The target is a type II toxin-antitoxin system PemK/MazF family toxin from Halobacteria.

Target sequence: MQADGRDYQPGDVVWTVDPFKTGTSVSRMFCIVSTRTHPFEDEQFVGCTLTTTDHAVAHPLYDHYWELGGTPEQSYILPLSLHTPRAANIQAPPDYAAIDDPWQGRITDALLDQIIEEIVWTLRRR

Starting minibinder sequence: MIKSDTVLIPEDASDEELLKVFLEITYLVSKNLAPGDELLDIMFEIEPGEDETTAKVKVFGKKSSGLFRVRVKFKEDYALLIIEKL

Here is the predicted structure of the unmutated complex.
Amino acid sequence: MQADGRDYQPGDVVWTVDPFKTGTSVSRMFCIVSTRTHPFEDEQFVGCTLTTTDHAVAHPLYDHYWELGGTPEQSYILPLSLHTPRAANIQAPPDYAAIDDPWQGRITDALLDQIIEEIVWTLRRR
Amino acid sequence: MIKSDTVLIPEDASDEELLKVFLEITYLVSKNLAPGDELLDIMFEIEPGEDETTAKVKVFGKKSSGLFRVRVKFKEDYALLIIEKL
Repeated sequence: MQADGRDYQPGDVVWTVDPFKTGTSVSRMFCIVSTRTHPFEDEQFVGCTLTTTDHAVAHPLYDHYWELGGTPEQSYILPLSLHTPRAANIQAPPDYAAIDDPWQGRITDALLDQIIEEIVWTLRRR
Repeated sequence: MIKSDTVLIPEDASDEELLKVFLEITYLVSKNLAPGDELLDIMFEIEPGEDETTAKVKVFGKKSSGLFRVRVKFKEDYALLIIEKL
């Protein structure tokens, strides 16, 4: 999972390919939620989608939820919209990104824990 | 077509370790890409279930796409995955 030689961690927000967007393949930001302590995650990770659309089930990323970095426009995390993108698909941001780097920031540990708990609760509830 | 598989999940697995279930599902559904295709991404839409968790899984390859329903049943120390191509 180091296509650009970097060791990304849970809580990091990165640009990747999102082939599910309409038209051509475009980039989308994801918040990494998977650990990197196991060998098989070197090629893929689990990530939550970021969006600029305020959905009722989305978590708003206010400034205090960013430990480092941030986004130029108010963003939201969708914990139950999960992807497993390949590490090789981490790519340069679009021209309008605040940071000219695939990495855009890291959320607080508290928010990360909350997001992971929501995913796990939904996965295992019942 | 319905396939099943198991994923070892220790009783003391952390929340992060439980997330690896999605990577195993990714591996299993990626085998359904056409020969010569390249996996770009897999998206999960998690749905509440009665005794199990269900996810709709959308697979996007460079040349093709697919839709699956995956049911996850947690047992003592493993999860049973039941994968149905839609």

All structures and binding outcomes described here are computational predictions rather than measurements.

## Trial 1: E17V

When E17V is made in the binder, predicted binding goes down. Binder E17, in helix 1, has no consistent contact with the target, and the variant cannot be placed reliably, so contacts do not explain the loss. The starting design remains the baseline.

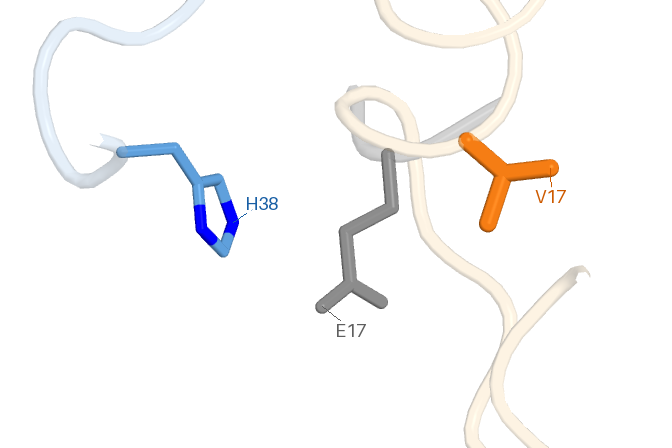
E17V laid onto the earlier design's pose, with the old side chain in gray, the new one in orange and target H38 in blue. In every panel, a dashed line is a polar contact in that particular model; the discussion ignores those that don't recur across predictions.

## Trial 2: F22H

Variant F22H is predicted to be strongly affinity-lowering. Binder F22 extends from helix 1 onto target L82, I119 and L123, whereas the histidine variant finds no dependable binding position. This hydrophobic patch probably offers a more polar ring little compensation for leaving water. F22 is retained.

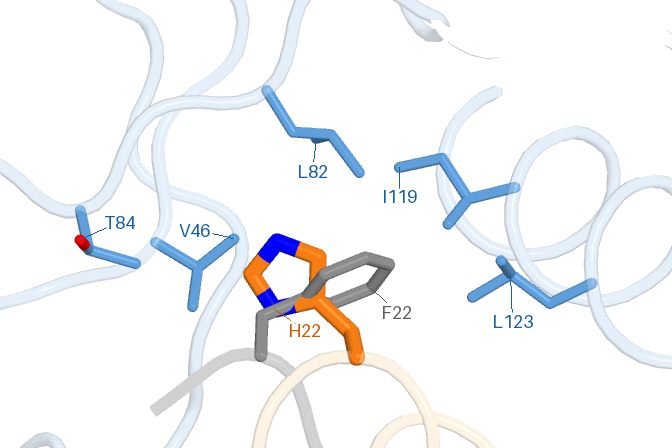
F22H with target V46, L82, T84, I119 and L123.

## Trial 3: I42V and I46L

Versus the baseline, I42V with I46L is predicted to bind far better. Both lie in binder strand 2, where V42 preserves the backbone hydrogen bonding to target T84. L46 keeps the isoleucine's contacts with target L82 and T122, and adds packing and a backbone hydrogen bond with L80. Elsewhere, binder E38 gains a salt bridge to target R86. Longer strand pairing plausibly contributes, although neither substitution can be credited alone. Both enter the baseline.

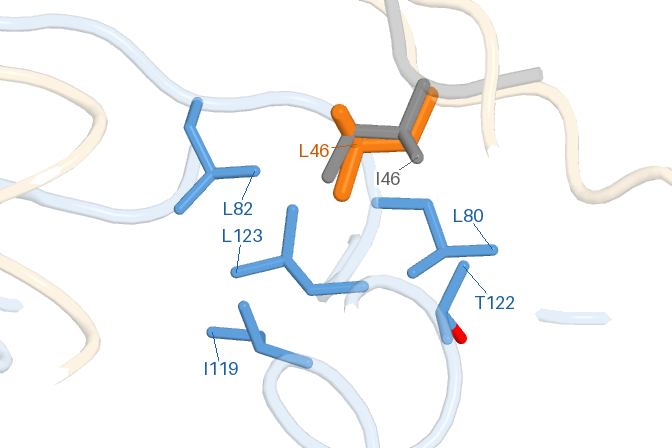
I46L with target L80, L82, I119, T122 and L123.

## Trial 4: L18N and F44Y

The modelled affinity of L18N with F44Y comes out about even with the baseline. In helix 1, L18 rests against target R124, while N18 hydrogen bonds to it and touches target V120. In strand 2, Y44 maintains backbone pairing and packing with target L82 but loses contact with T84. Binder L19 also leaves target I116. These changes may be minor or may offset one another, and neither substitution is kept.

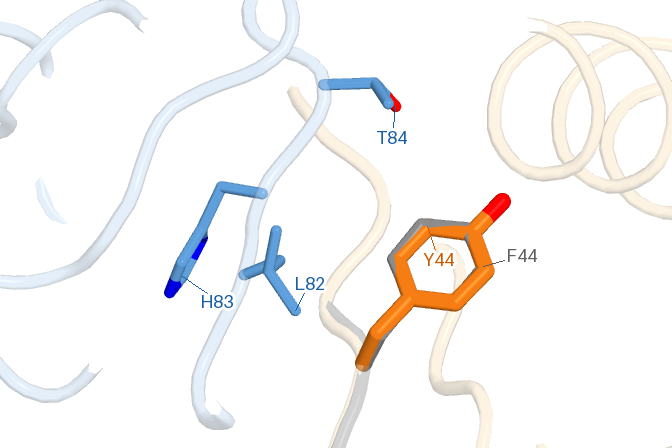
F44Y with target L82, H83 and T84.

## Trial 5: E45D

Computed binding for E45D is essentially unaltered. In binder strand 2, E45 lies against target S81 and hydrogen bonds to it, while the shorter aspartate only grazes L80 and S81. That hydrogen bond appears to contribute little, and the baseline stands.

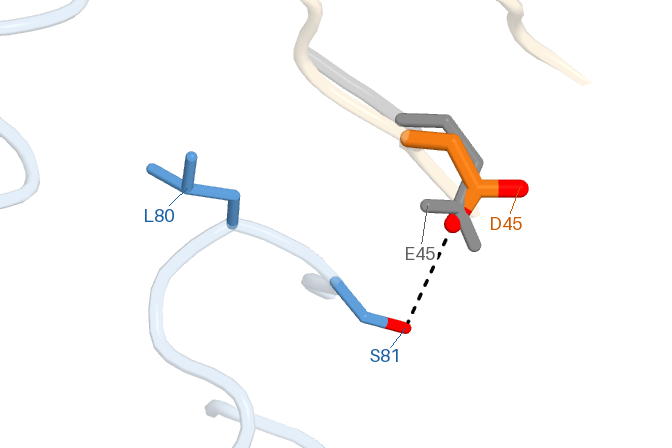
E45D with target L80 and S81.

## Trial 6: L23E and L46V

Combining L23E and L46V produces far looser predicted binding than the baseline. Binder L23, in helix 1, contacts target T37, V46 and T84, while binder L46 pairs with target L80 and also touches L82 and T122. The variant yields no trustworthy complex. Burying a charge at position 23 and shortening the side chain at 46 could each be costly, but their effects are not separated. Both are discarded.

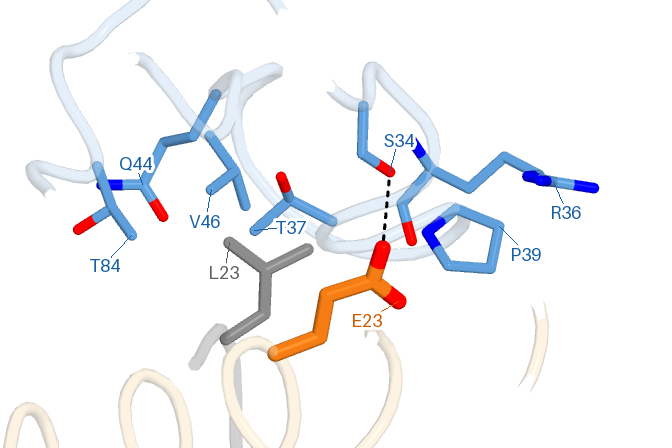
L23E with target residues including T37, Q44, V46 and T84.

## Trial 7: G49Y

With G49Y in the binder, predicted binding stays about level. The backbone of this loop glycine hydrogen bonds to target R125, which the tyrosine merely brushes. The backbone of binder E47 bonds to R125 instead, possibly compensating. Binder T26 also gains contact with target T84, while binder P48 loses target T122. The baseline keeps G49.

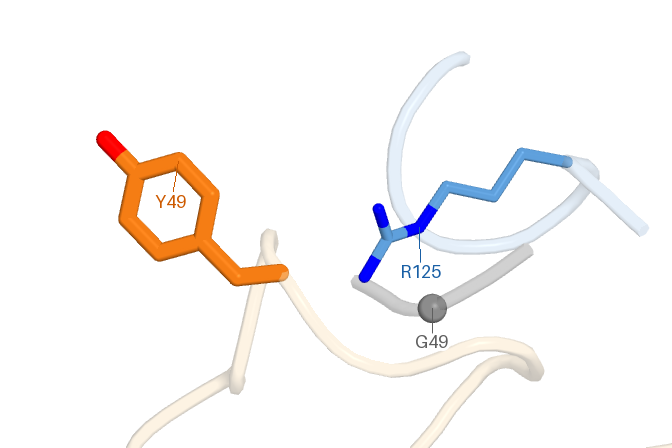
G49Y with target R125, the old binder laid onto the new pose.

## Trial 8: K20S

Variant K20S is predicted to be affinity-enhancing. K20, in helix 1, leans on target T37, whereas serine has no persistent partner. Nearby, binder L19 gains contact with target S34, and binder L23 with target Q44. Removing the long, charged side chain may let the helix settle more favorably, making the benefit indirect. K20S joins the baseline.

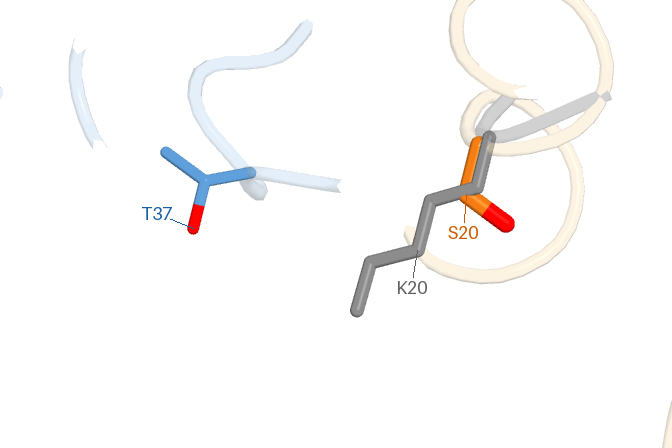
K20S with target T37.

## Trial 9: F44N and L46G

Against the baseline, F44N with L46G is expected to bind far worse. N44 retains pairing and packing with target L82 and adds a hydrogen bond to the L80 backbone. G46, however, scarcely reaches target L80, giving up the leucine's backbone bond and its packing there and on L82 and T122. Binder F22 loses target V46 and I119, and binder D41 approaches the like-charged target D18. Stripping hydrophobic bulk from strand 2 probably unsettles the wider interface, though each substitution's share is unknown. Neither is kept.

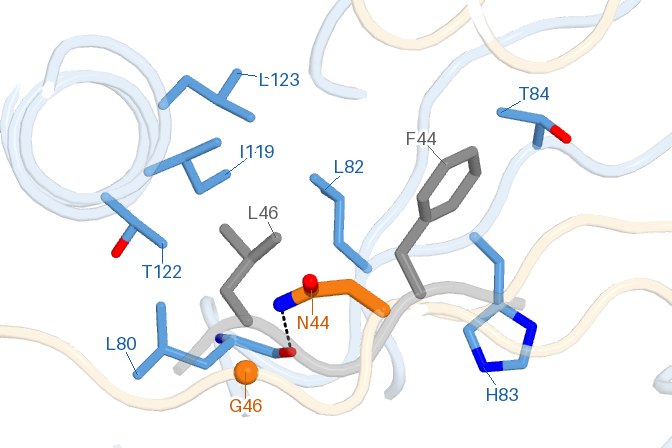
F44N and L46G with target residues including L80, L82, I119 and T122.

## Trial 10: M43Q

The predicted affinity of M43Q roughly matches the baseline. Methionine and glutamine both lie against target H83 from strand 2, although binder L23 loses contact with target Q44 in the variant. Position 43 seems to accept a polar side chain of similar length. The baseline is unchanged.

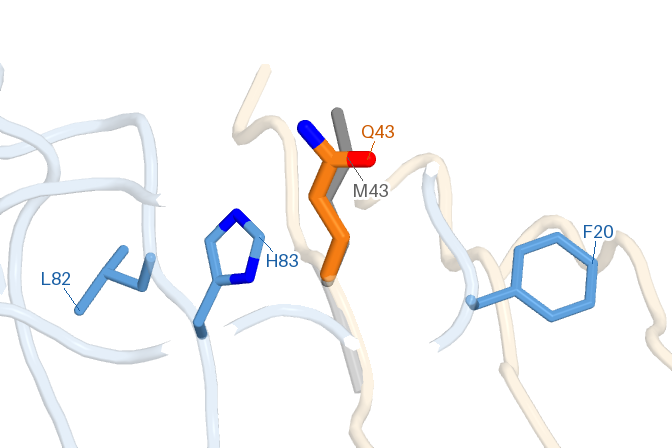
M43Q with target F20, L82 and H83.

## Trial 11: T53V and F60K

For T53V with F60K, computed binding is about the same. Both strand 3 positions disengage: valine cannot make the threonine's hydrogen bond to the target T122 backbone, and lysine gives up the phenylalanine's packing against target P19 and F20. New hydrogen bonds from the binder A13 backbone to target R124 and from binder E16 to target T35 may offset these and other packing losses. The pair is not adopted.

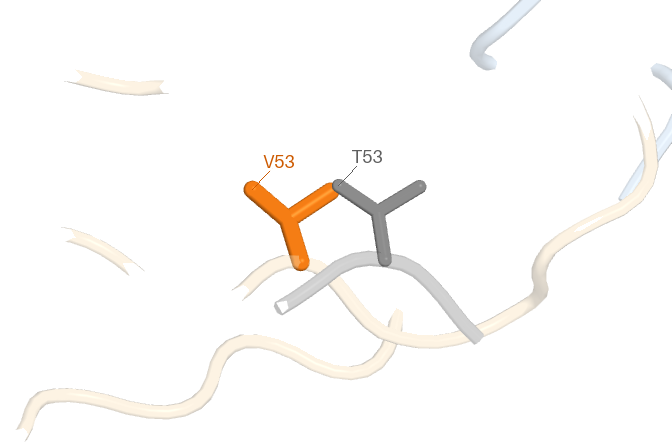
T53V with the old binder laid onto the new pose and no target residue close enough to draw.

## Trial 12: L23G and S30N

Together, L23G and S30N produce looser predicted binding than the baseline. In helix 1, L23 contacts target H38, Q44, V46 and T84, whereas glycine only skims P39. N30 meets target F40 more fully than serine does, but binder L46 loses its backbone bond to target L80. The missing leucine is a plausible cause, although this trial does not isolate it. Both substitutions are dropped.

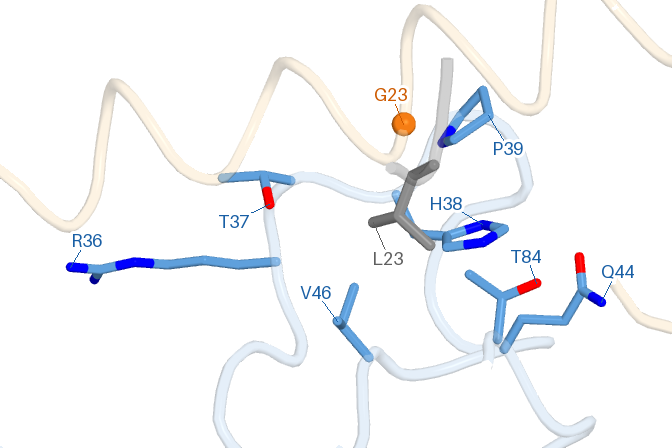
L23G with target residues including H38, P39, Q44, V46 and T84.

## Trial 13: F22Q

When F22Q is introduced, predicted binding falls sharply. Phenylalanine spans target V46, L82, I119 and L123, of which glutamine keeps only L82. Taken with F22H, this suggests that the site needs a large nonpolar side chain, which neither a polar ring nor a flexible amide can replace. F22 stays.

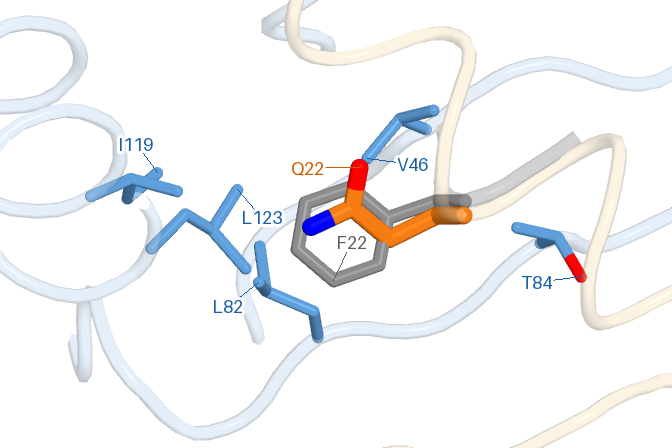
F22Q with target V46, L82, T84, I119 and L123.

## Trial 14: L39Y and E52M

The variant carrying L39Y and E52M is modelled as affinity-preserving. Loop residue L39 hardly touches target Q44 and R86, whereas tyrosine packs against both and F40, and hydrogen bonds to target T84. In another binder loop, M52 loses the glutamate's marginal contact with target R125. The added contacts bring no evident net benefit, and the baseline stands.

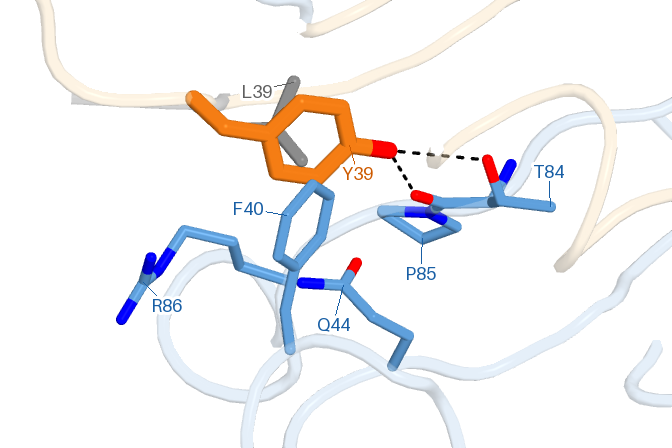
L39Y with target F40, Q44, T84, P85 and R86.

## Trial 15: L23A

Relative to the baseline, L23A is predicted to bind worse. Alanine touches target T37 but gives up the leucine's contacts with H38, Q44, V46 and T84. This single substitution supports what the paired glutamate and glycine variants suggest: position 23 probably needs nonpolar bulk to cover this surface. L23 is retained.

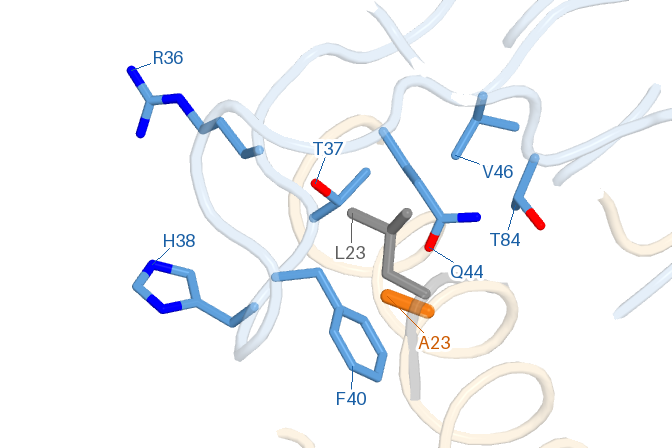
L23A with target residues including T37, H38, Q44, V46 and T84.

## Trial 16: L39Y

The computed affinity of L39Y alone comes out about even with the baseline. In place of the leucine's glancing contacts, Y39 hydrogen bonds to target Q44, lies against target R86 and bonds to it through the binder backbone. E52M is therefore unlikely to be masking a gain in trial 14. The new bonds may only replace bonds to water, and L39Y is not kept.

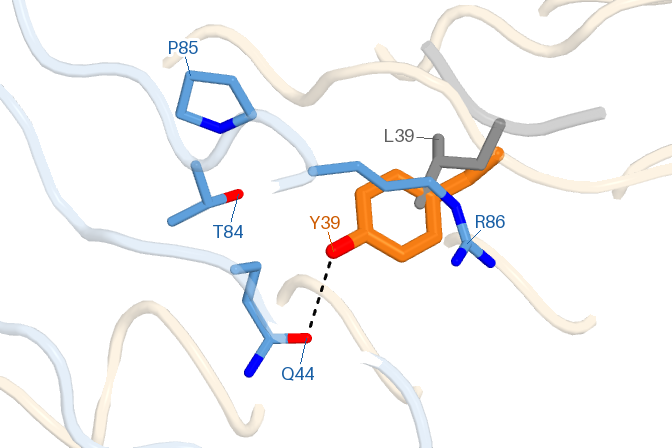
L39Y with target Q44, T84, P85 and R86.

## Trial 17: E38D

For E38D, computed binding is effectively unchanged. The shorter aspartate loses the salt bridge from this binder loop to target R86, and binder L40 loses contact with target P19. The bridge thus appears dispensable, and is unlikely to account for the gain in trial 3. The baseline keeps E38.

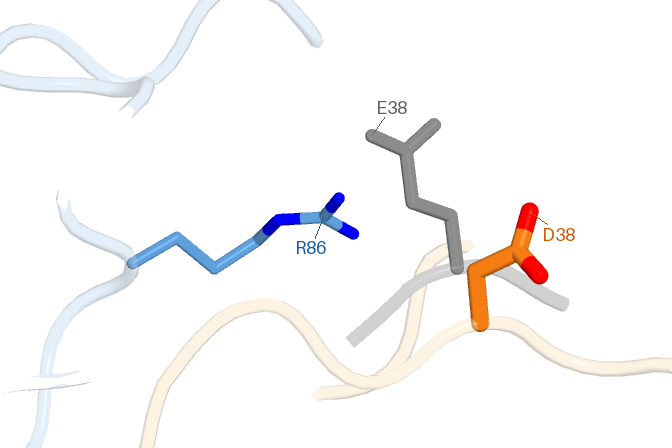
E38D with target R86.

## Trial 18: E11L

Compared with the baseline, E11L produces tighter predicted binding. Neither side chain at this loop position makes lasting contact with the target, so direct contacts do not explain the gain. In helix 1, binder D15 gains a salt bridge to target R124, while binder L18 and L19 gain target L123 and V120, respectively. Binder L40 and L46 lose target P19 and T122, respectively. The loop may influence how the helix sits. E11L is carried forward.

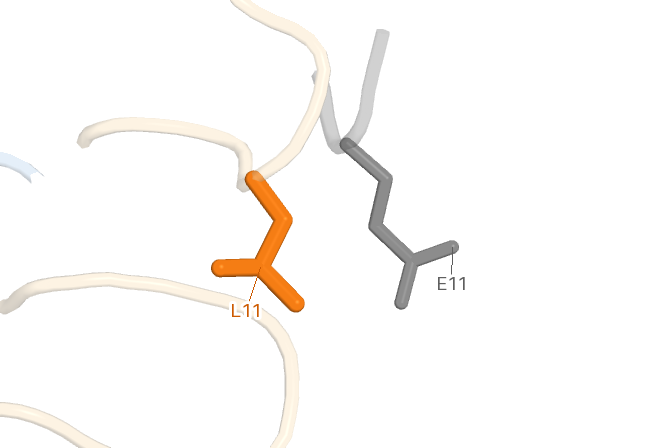
E11L with the old binder laid onto the new pose and no target residue near enough to draw.

## The resulting design and the target's preferences

The best design overall carries E11L, K20S, I42V and I46L. It is predicted to bind far better than the start, with a confidently modelled interface.

Final sequence: MIKSDTVLIPLDASDEELLSVFLEITYLVSKNLAPGDELLDVMFELEPGEDETTAKVKVFGKKSSGLFRVRVKFKEDYALLIIEKL

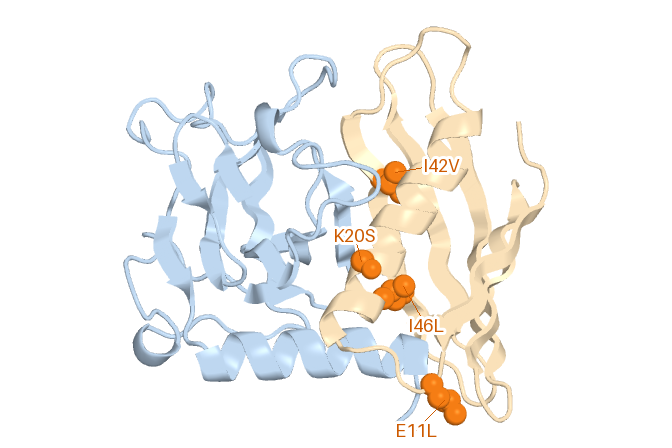
The whole final complex, with the target in pale blue, the binder in pale orange and side chains that differ from the start as orange spheres.

The predictions favor a binder that combines strand pairing with a hydrophobic helix face. In strand 2, the backbones of binder L40, V42, F44 and L46 pair with target R86, T84, L82 and L80, respectively. Valine at 42 with leucine at 46 is the preferred combination tested, alongside an aromatic residue at 44. In helix 1, position 22 favors phenylalanine against target V46, L82, I119 and L123, and position 23 favors leucine against target F40, Q44, V46 and T84. Binder L19 extends this face to target I116, I119 and V120, although it is never varied.

Around this core, the predictions favor serine over lysine at binder position 20 and leucine over glutamate at 11, apparently through the seating of the helix. The substitutions tried at binder positions 38, 39, 43, 45 and 49, and within pairs at 18, 52, 53 and 60, make little difference even when hydrogen bonds or a salt bridge change. The changes to avoid are polar side chains at binder position 22, small ones at 23, and paired substitutions that replace nonpolar bulk at 23, 44 and 46 with charged, polar or shorter residues.